# Mutating a nanobody against a CopC domain

The target, a CopC domain-containing protein from Brevundimonas: MSAQEHAAMPAAPASGIVTVPADNAMLSAAPQTFSATFPHAMTLKSLTVTGPATDTVNVEIAASTAPQMTVTTPLPTLAPGSYSAAWTATGSDGHEMNGTVRFMVH

The starting nanobody: QVQLQESGGGLVQAGGSLRLSCAASGSIFSIDSMGWYRQAPGKQRELVAHSNSGGNTDYADSVKGRFTISRDNAKNTVYLQMNSLKPEDTAVYYCNALILGRSGRAKPYWGQGTQVTVSS

Predicted structure:
Amino acid sequence: MSAQEHAAMPAAPASGIVTVPADNAMLSAAPQTFSATFPHAMTLKSLTVTGPATDTVNVEIAASTAPQMTVTTPLPTLAPGSYSAAWTATGSDGHEMNGTVRFMVH
Amino acid sequence: QVQLQESGGGLVQAGGSLRLSCAASGSIFSIDSMGWYRQAPGKQRELVAHSNSGGNTDYADSVKGRFTISRDNAKNTVYLQMNSLKPEDTAVYYCNALILGRSGRAKPYWGQGTQVTVSS
Repeated sequence: MSAQEHAAMPAAPASGIVTVPADNAMLSAAPQTFSATFPHAMTLKSLTVTGPATDTVNVEIAASTAPQMTVTTPLPTLAPGSYSAAWTATGSDGHEMNGTVRFMVH
Repeated sequence: QVQLQESGGGLVQAGGSLRLSCAASGSIFSIDSMGWYRQAPGKQRELVAHSNSGGNTDYADSVKGRFTISRDNAKNTVYLQMNSLKPEDTAVYYCNALILGRSGRAKPYWGQGTQVTVSS
């Protein structure tokens, strides 16, 4: 969410979690970061990006000292193709969430 | 071991300019991308600018048109030219590098930060 969450109309995902790239996004340029906005503050624990031919990149997440409503992490440079980004996150009370975002880069 | 060292921060009046530098050194197999984040007191760390291995750049909306990221790949160095600075740009600025290992892992490294203070 680039404009610090303005009154824009993001799609309401089933999980209540908004990601950039959005699930099923068709992108004309490779995304350079992955971000997730949670309904309450969370810490991102893992991010695994799987590309064409099942090539997988584990993006190691530096430990955060404080949960945040929106977390953003850099992505490796992605060539055109179809991708899956699997993420996990934990809240300050230890509860966990996870999800998978699919997107295509033209 | 990889180390990132920021420099170029300081105190500047509103409307002024600063140029930040960050050099990566150590046992580096391949740098994929480099970027800048910032954190103001009481706020969350936020992306400022990012440059991938192909030279494509991305900026936070709040800095577009005022800040420019650039890289010198021969020196493993990224720069942030900050023009038209505002008090709202006051923060610790952190360098980031995403480094690819031989195993296909991508590991982000962070510098210790450089303070930028913009006075009115």

The site comprised strand and loop residues around target Gln32–Thr33, Val57–Ala63 and Gln68–Thr77. Initially, the binder's CDR1 met target Pro76 and Thr77, CDR2 met Gln32 and Thr77, and CDR3 lay along Asn58–Glu60 and Pro74–Pro76.

All structures and binding changes here were computational predictions, not observations. Each mutant was built from and compared with the template, the best binder so far. Numbering is sequential along each chain, not an antibody scheme.

## 1. Binder positions 32 and 52

Glutamate in place of Asp32 and aspartate in place of Asn52 gave a large predicted loss. Asp32 had hydrogen-bonded to the side chain and backbone of target Thr77, while Asn52 lay against target Gln32 and Thr77. The mutant could not be placed reliably, so either the longer reach or the added charge might have been responsible.

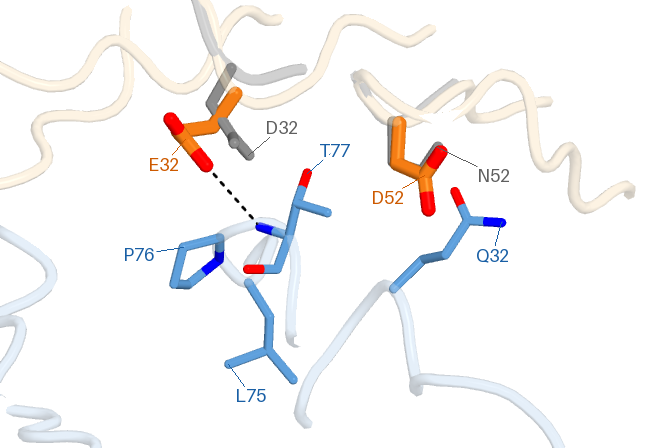
Glutamate at 32 and aspartate at 52 near target Gln32, Pro76 and Thr77, with old side chains gray, new ones orange and target residues blue. Dashes in these pictures mark polar contacts in a single prediction; only those that persist from model to model count as bonds in the text.

## 2. Binder positions 56 and 58

Glutamate in place of Asn56, with glutamine in place of Asp58, was favored by the calculation. Position 56 kept its backbone hydrogen bond to target Gln32. Asp58 had only rested against that residue, whereas Gln58, longer and able to donate hydrogen bonds, also bonded to its backbone. That may explain the gain, although neither mutation was tested alone. Both entered the template.

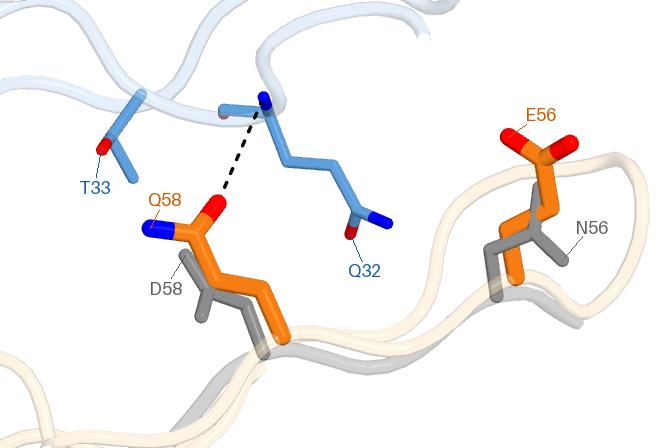
Glutamate at 56 and glutamine at 58 beside target Gln32 and Thr33.

## 3. Binder positions 104 and 106

Aspartate in place of Gly104 and serine in place of Ala106 were strongly disfavored. Both original CDR3 residues had paired backbone to backbone with target Asn58, and Ala106 also with Glu60. No dependable pose emerged, perhaps because this pairing needed glycine's flexibility or suited polar side chains poorly.

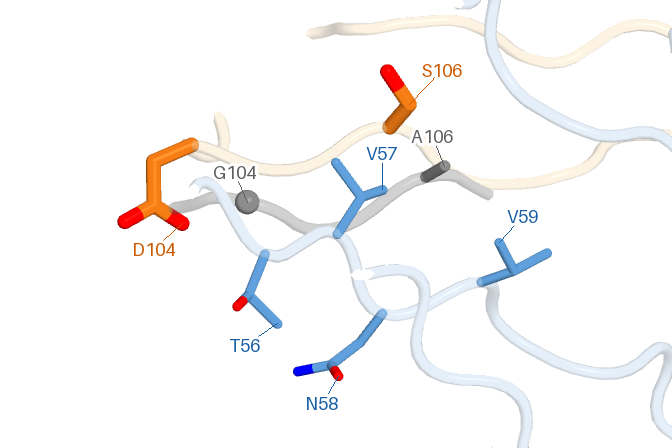
Aspartate at 104 and serine at 106, overlaid on the earlier pose near target Val57, Asn58 and Val59.

## 4. Binder positions 33 and 104

A large predicted loss followed tyrosine in place of Ser33 and leucine in place of Gly104. Ser33 had only grazed target Leu75, and Gly104 had bonded to target Asn58. Either bulky replacement might have crowded the interface, but the pose was too uncertain to tell.

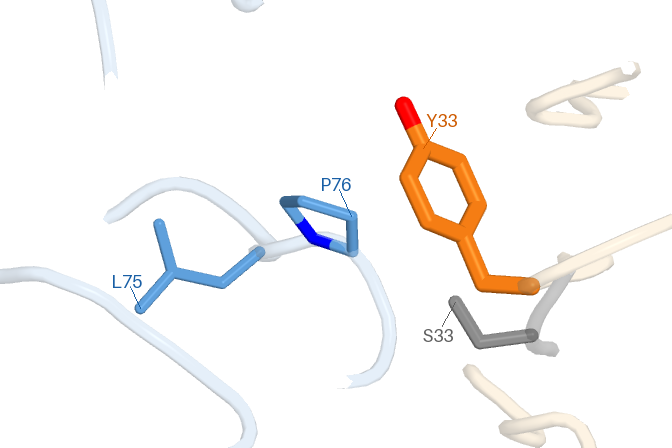
Tyrosine at 33 near target Leu75 and Pro76.

## 5. Binder position 107

Arginine in place of Lys107 left predicted binding essentially unchanged. Both lay against target Glu60, and arginine added a salt bridge. Such pairs can yield little when water competes for the charges. The template kept lysine.

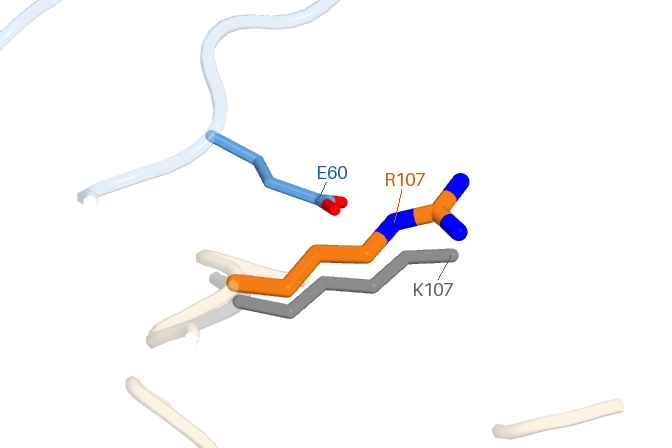
Arginine at 107 beside target Glu60.

## 6. Binder position 32

The calculation strongly disfavored asparagine in place of Asp32. This CDR1 mutation preserved size but removed the charge and replaced one hydrogen-bond acceptor with a donor. The mutant had no reliable pose, suggesting that the bonds to target Thr77 depended on the carboxylate.

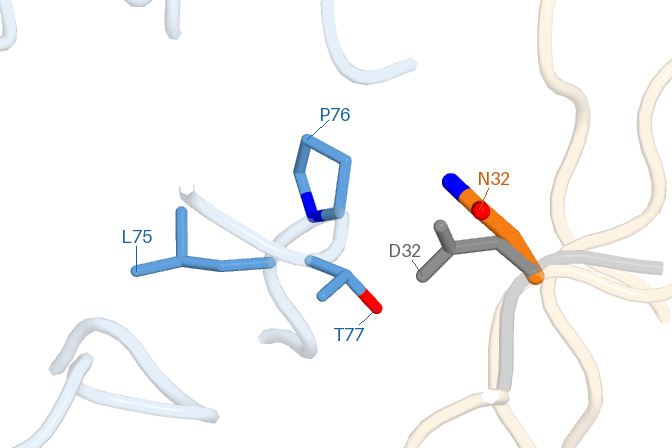
Asparagine at 32, overlaid on the earlier pose near target Leu75, Pro76 and Thr77.

## 7. Binder positions 32 and 58

Glutamate in place of Asp32, paired with leucine in place of Gln58, produced a steep predicted loss. Glutamate may have overreached target Thr77, and leucine could not supply glutamine's hydrogen bond to target Gln32. The binder's placement was unresolved, as were the separate effects.

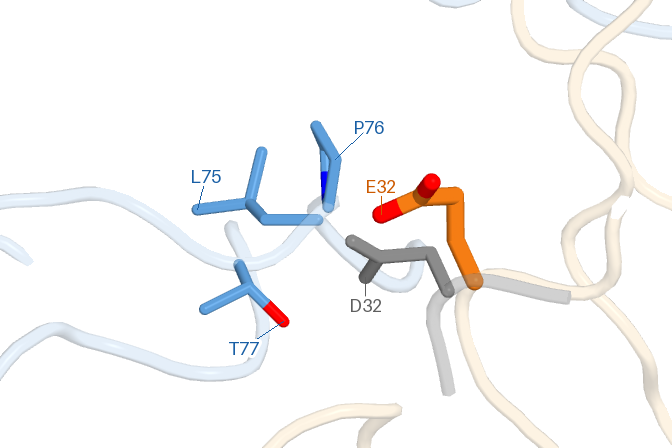
Glutamate at 32 near target Leu75, Pro76 and Thr77.

## 8. Binder positions 33 and 107

Tyrosine in place of both Ser33 and Lys107 was heavily disfavored. One ring replaced a small residue near target Leu75, the other a positive charge beside target Glu60. No trustworthy pose resulted. Sharing Tyr33 with mutant 4 made that residue a suspect, without isolating it.

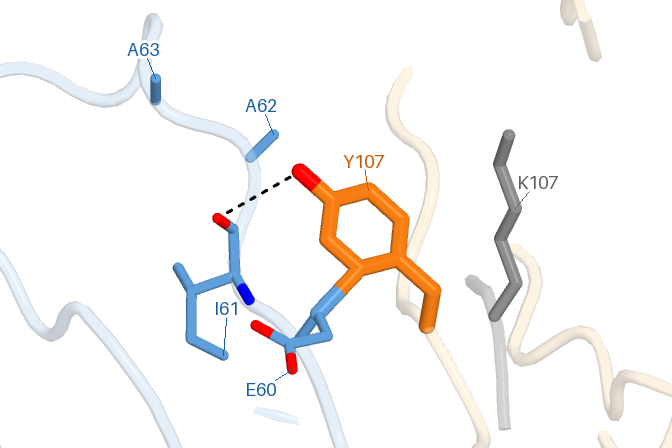
Tyrosine at 107 near target Glu60, Ile61, Ala62 and Ala63.

## 9. Binder positions 56 and 106

Asparagine in place of Glu56 and methionine in place of Ala106 gave a predicted loss. Position 56 still bonded to target Gln32. Methionine reached target Val57 and Pro76, but alanine's contact with Val59 and backbone bonds to Asn58 and Glu60 disappeared. The new hydrophobic contacts may not have repaid the lost pairing.

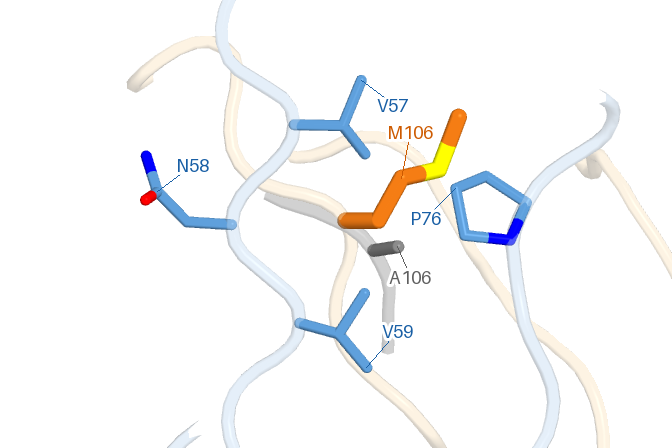
Methionine at 106 near target Val57, Asn58, Val59 and Pro76.

## 10. Binder position 50

Tyrosine in place of His50 caused a large predicted loss. This CDR2 histidine had nestled against target Gln32 and hydrogen-bonded to it. The larger ring possibly did not fit, though no credible pose was available to show this.

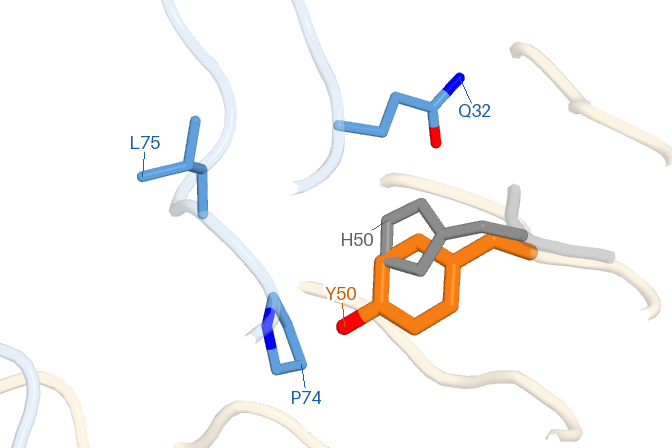
Tyrosine at 50 near target Gln32, Pro74 and Leu75.

## 11. Binder positions 96 and 106

Histidine in place of Asn96 and leucine in place of Ala106 were sharply disfavored. Asn96 had just brushed target Pro74, while Ala106 had paired with target Asn58 and Glu60. Both CDR3 side chains grew, but the uncertain pose left the cause open.

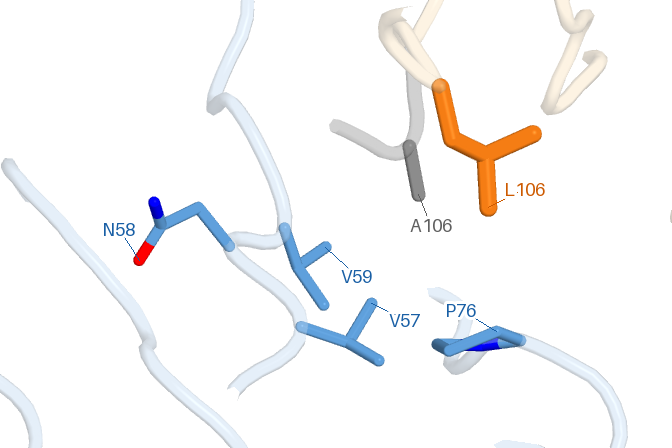
Leucine at 106 near target Val57, Asn58, Val59 and Pro76.

## 12. Binder positions 106 and 108

Methionine in place of Ala106, together with leucine in place of Pro108, brought a predicted gain. Met106 touched target Val57 and kept the backbone bond to Glu60, though not to Asn58. Proline, which lacks a backbone NH, had merely rested on target Glu60. Leu108 formed a backbone bond to it and contacted target Ile61 and Pro74.

This pairing plausibly outweighed the hydrogen bonds that binder His50 and Glu56 lost to target Gln32. Given mutant 9, methionine's value seemed to depend on its context. Both mutations were carried forward.

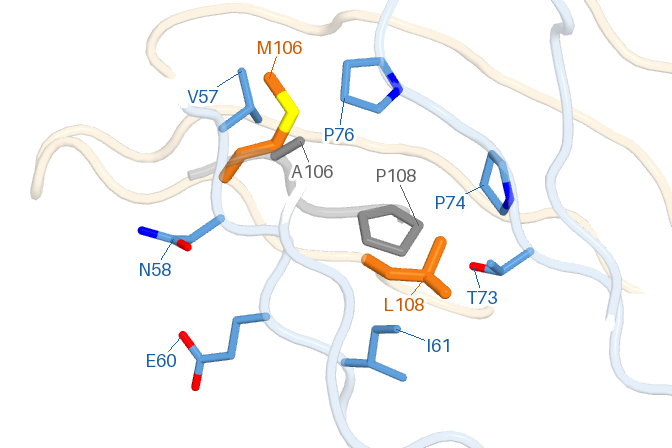
Methionine at 106 and leucine at 108 among target Val57, Glu60, Ile61 and Pro74.

## 13. Binder position 108

The calculation favored threonine in place of Leu108. Threonine retained the backbone bond to target Glu60 and the contacts with Ile61 and Pro74, and added a hydrogen bond to the backbone of target Ala62. Its hydroxyl apparently made up for a few contacts lost at target Leu75 and Thr77. This mutant became the template.

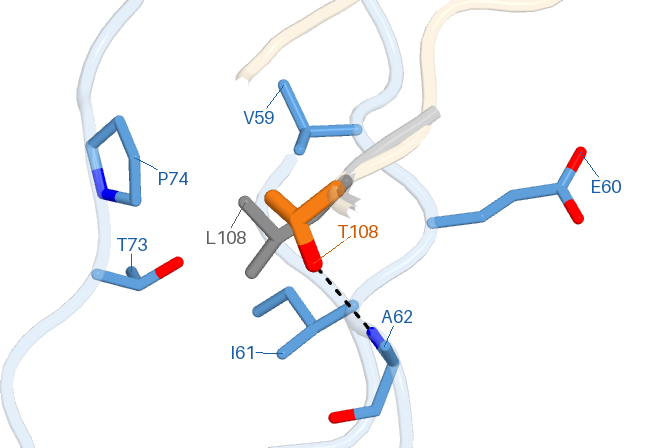
Threonine at 108 among target Glu60, Ile61, Ala62 and Pro74.

## 14. Binder position 98

Tyrosine in place of Leu98 led to a large predicted loss. It kept leucine's contacts with target Val59, Pro74 and Pro76, reached Leu75 and hydrogen-bonded to the Pro74 backbone. Elsewhere, however, binder Gln44 and Thr57 lost their bonds to target Met69 and Gln32, respectively. The ring may have shifted the whole binder.

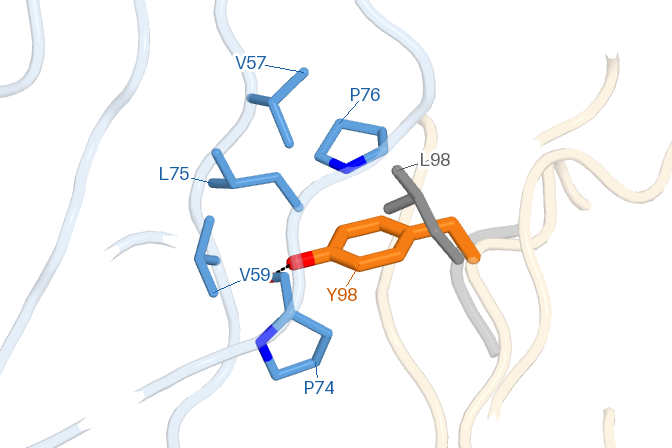
Tyrosine at 98 near target Val59, Pro74, Leu75 and Pro76, with the old binder overlaid on the new pose.

## 15. Binder positions 58 and 108

Leucine in place of both Gln58 and Thr108 was disfavored. Gln58 had by now been hydrogen-bonding to target Thr33, whereas Leu58 only leaned on target Gln32. Leu108 lost the bond to target Ala62 and the contact with Ile61. Mutant 13 suggested that removing threonine explained at least part of the loss.

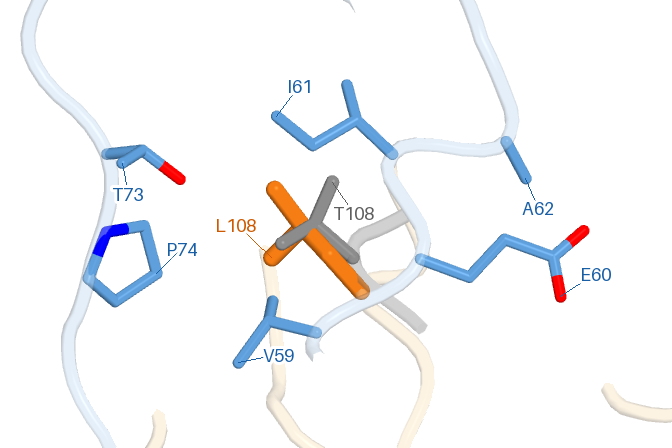
Leucine at 108 near target Glu60, Ile61, Ala62 and Pro74.

## 16. Binder positions 57 and 106

Serine in place of Thr57 and valine in place of Met106 yielded a large predicted loss. Ser57 lost threonine's backbone bond to target Gln32, and binder Leu98 left target Val59. Yet Val106 kept the bond to target Glu60, added one to Asn58 and touched Val57. The contacts did not explain so large a drop.

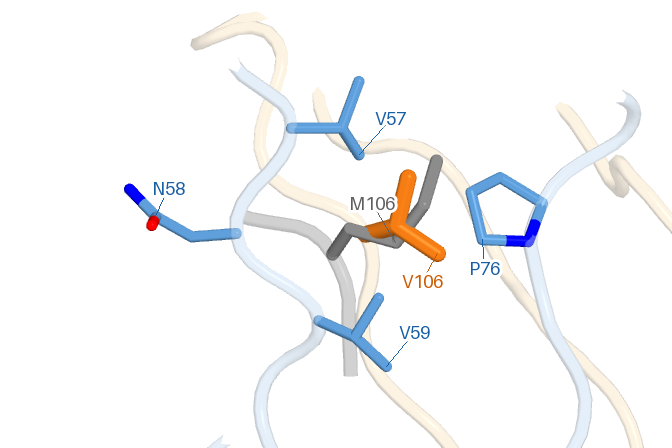
Valine at 106 near target Val57, Asn58, Val59 and Pro76.

## 17. Binder position 109

Glycine in place of Tyr109 gave a predicted loss. Both only skimmed target Ala62, but binder Gln58 lost its distant bond to target Thr33. Glycine may have loosened the end of CDR3, an indirect effect at most.

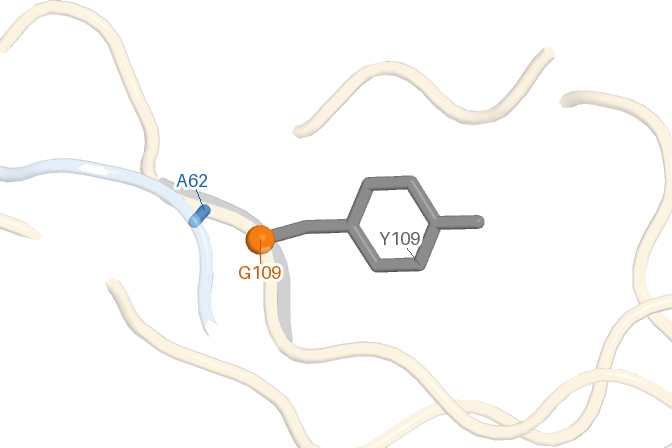
Glycine at 109 near target Ala62.

## What the predictions favored

The best design was mutant 13: QVQLQESGGGLVQAGGSLRLSCAASGSIFSIDSMGWYRQAPGKQRELVAHSNSGGETQYADSVKGRFTISRDNAKNTVYLQMNSLKPEDTAVYYCNALILGRSGRMKTYWGQGTQVTVSS

It carried Glu56, Gln58, Met106 and Thr108, with a confidently modelled interface and a large predicted gain over the start.

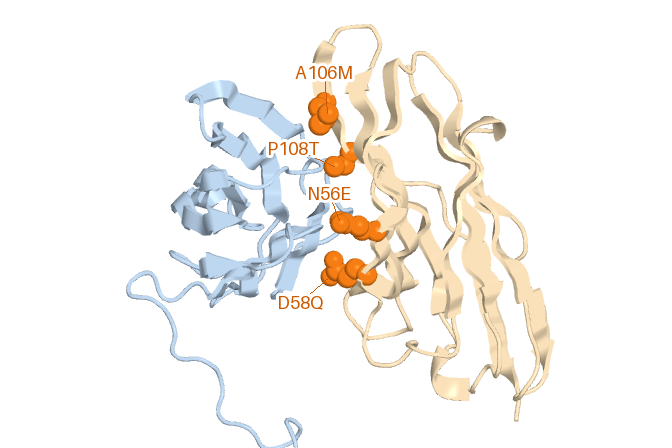
The final complex, with the target pale blue, the binder pale orange and side chains differing from the start as orange spheres.

The predictions favored a CDR3 whose backbone paired with target Glu60 through positions 106 and 108. Threonine suited 108 best of those tried, offering a backbone NH, a small hydrophobic surface and a hydroxyl for target Ala62. Methionine was accommodated at 106, and either lysine or arginine at 107. Leucine at 98 covered the hydrophobic patch of target Val59, Pro74 and Pro76.

Polar anchors completed the interface: binder Asp32 and Ser53 at target Thr77, binder His50, Thr57 and Gln58 around target Gln32 and Thr33, and framework Gln44 and Arg45 at target Gln68 and Met69.

The calculation argued against replacing Asp32, placing tyrosine at 50 or 98, or putting glycine at 109. Enlarging Ser33 or Gly104 also looked risky, although both were tested only alongside other mutations.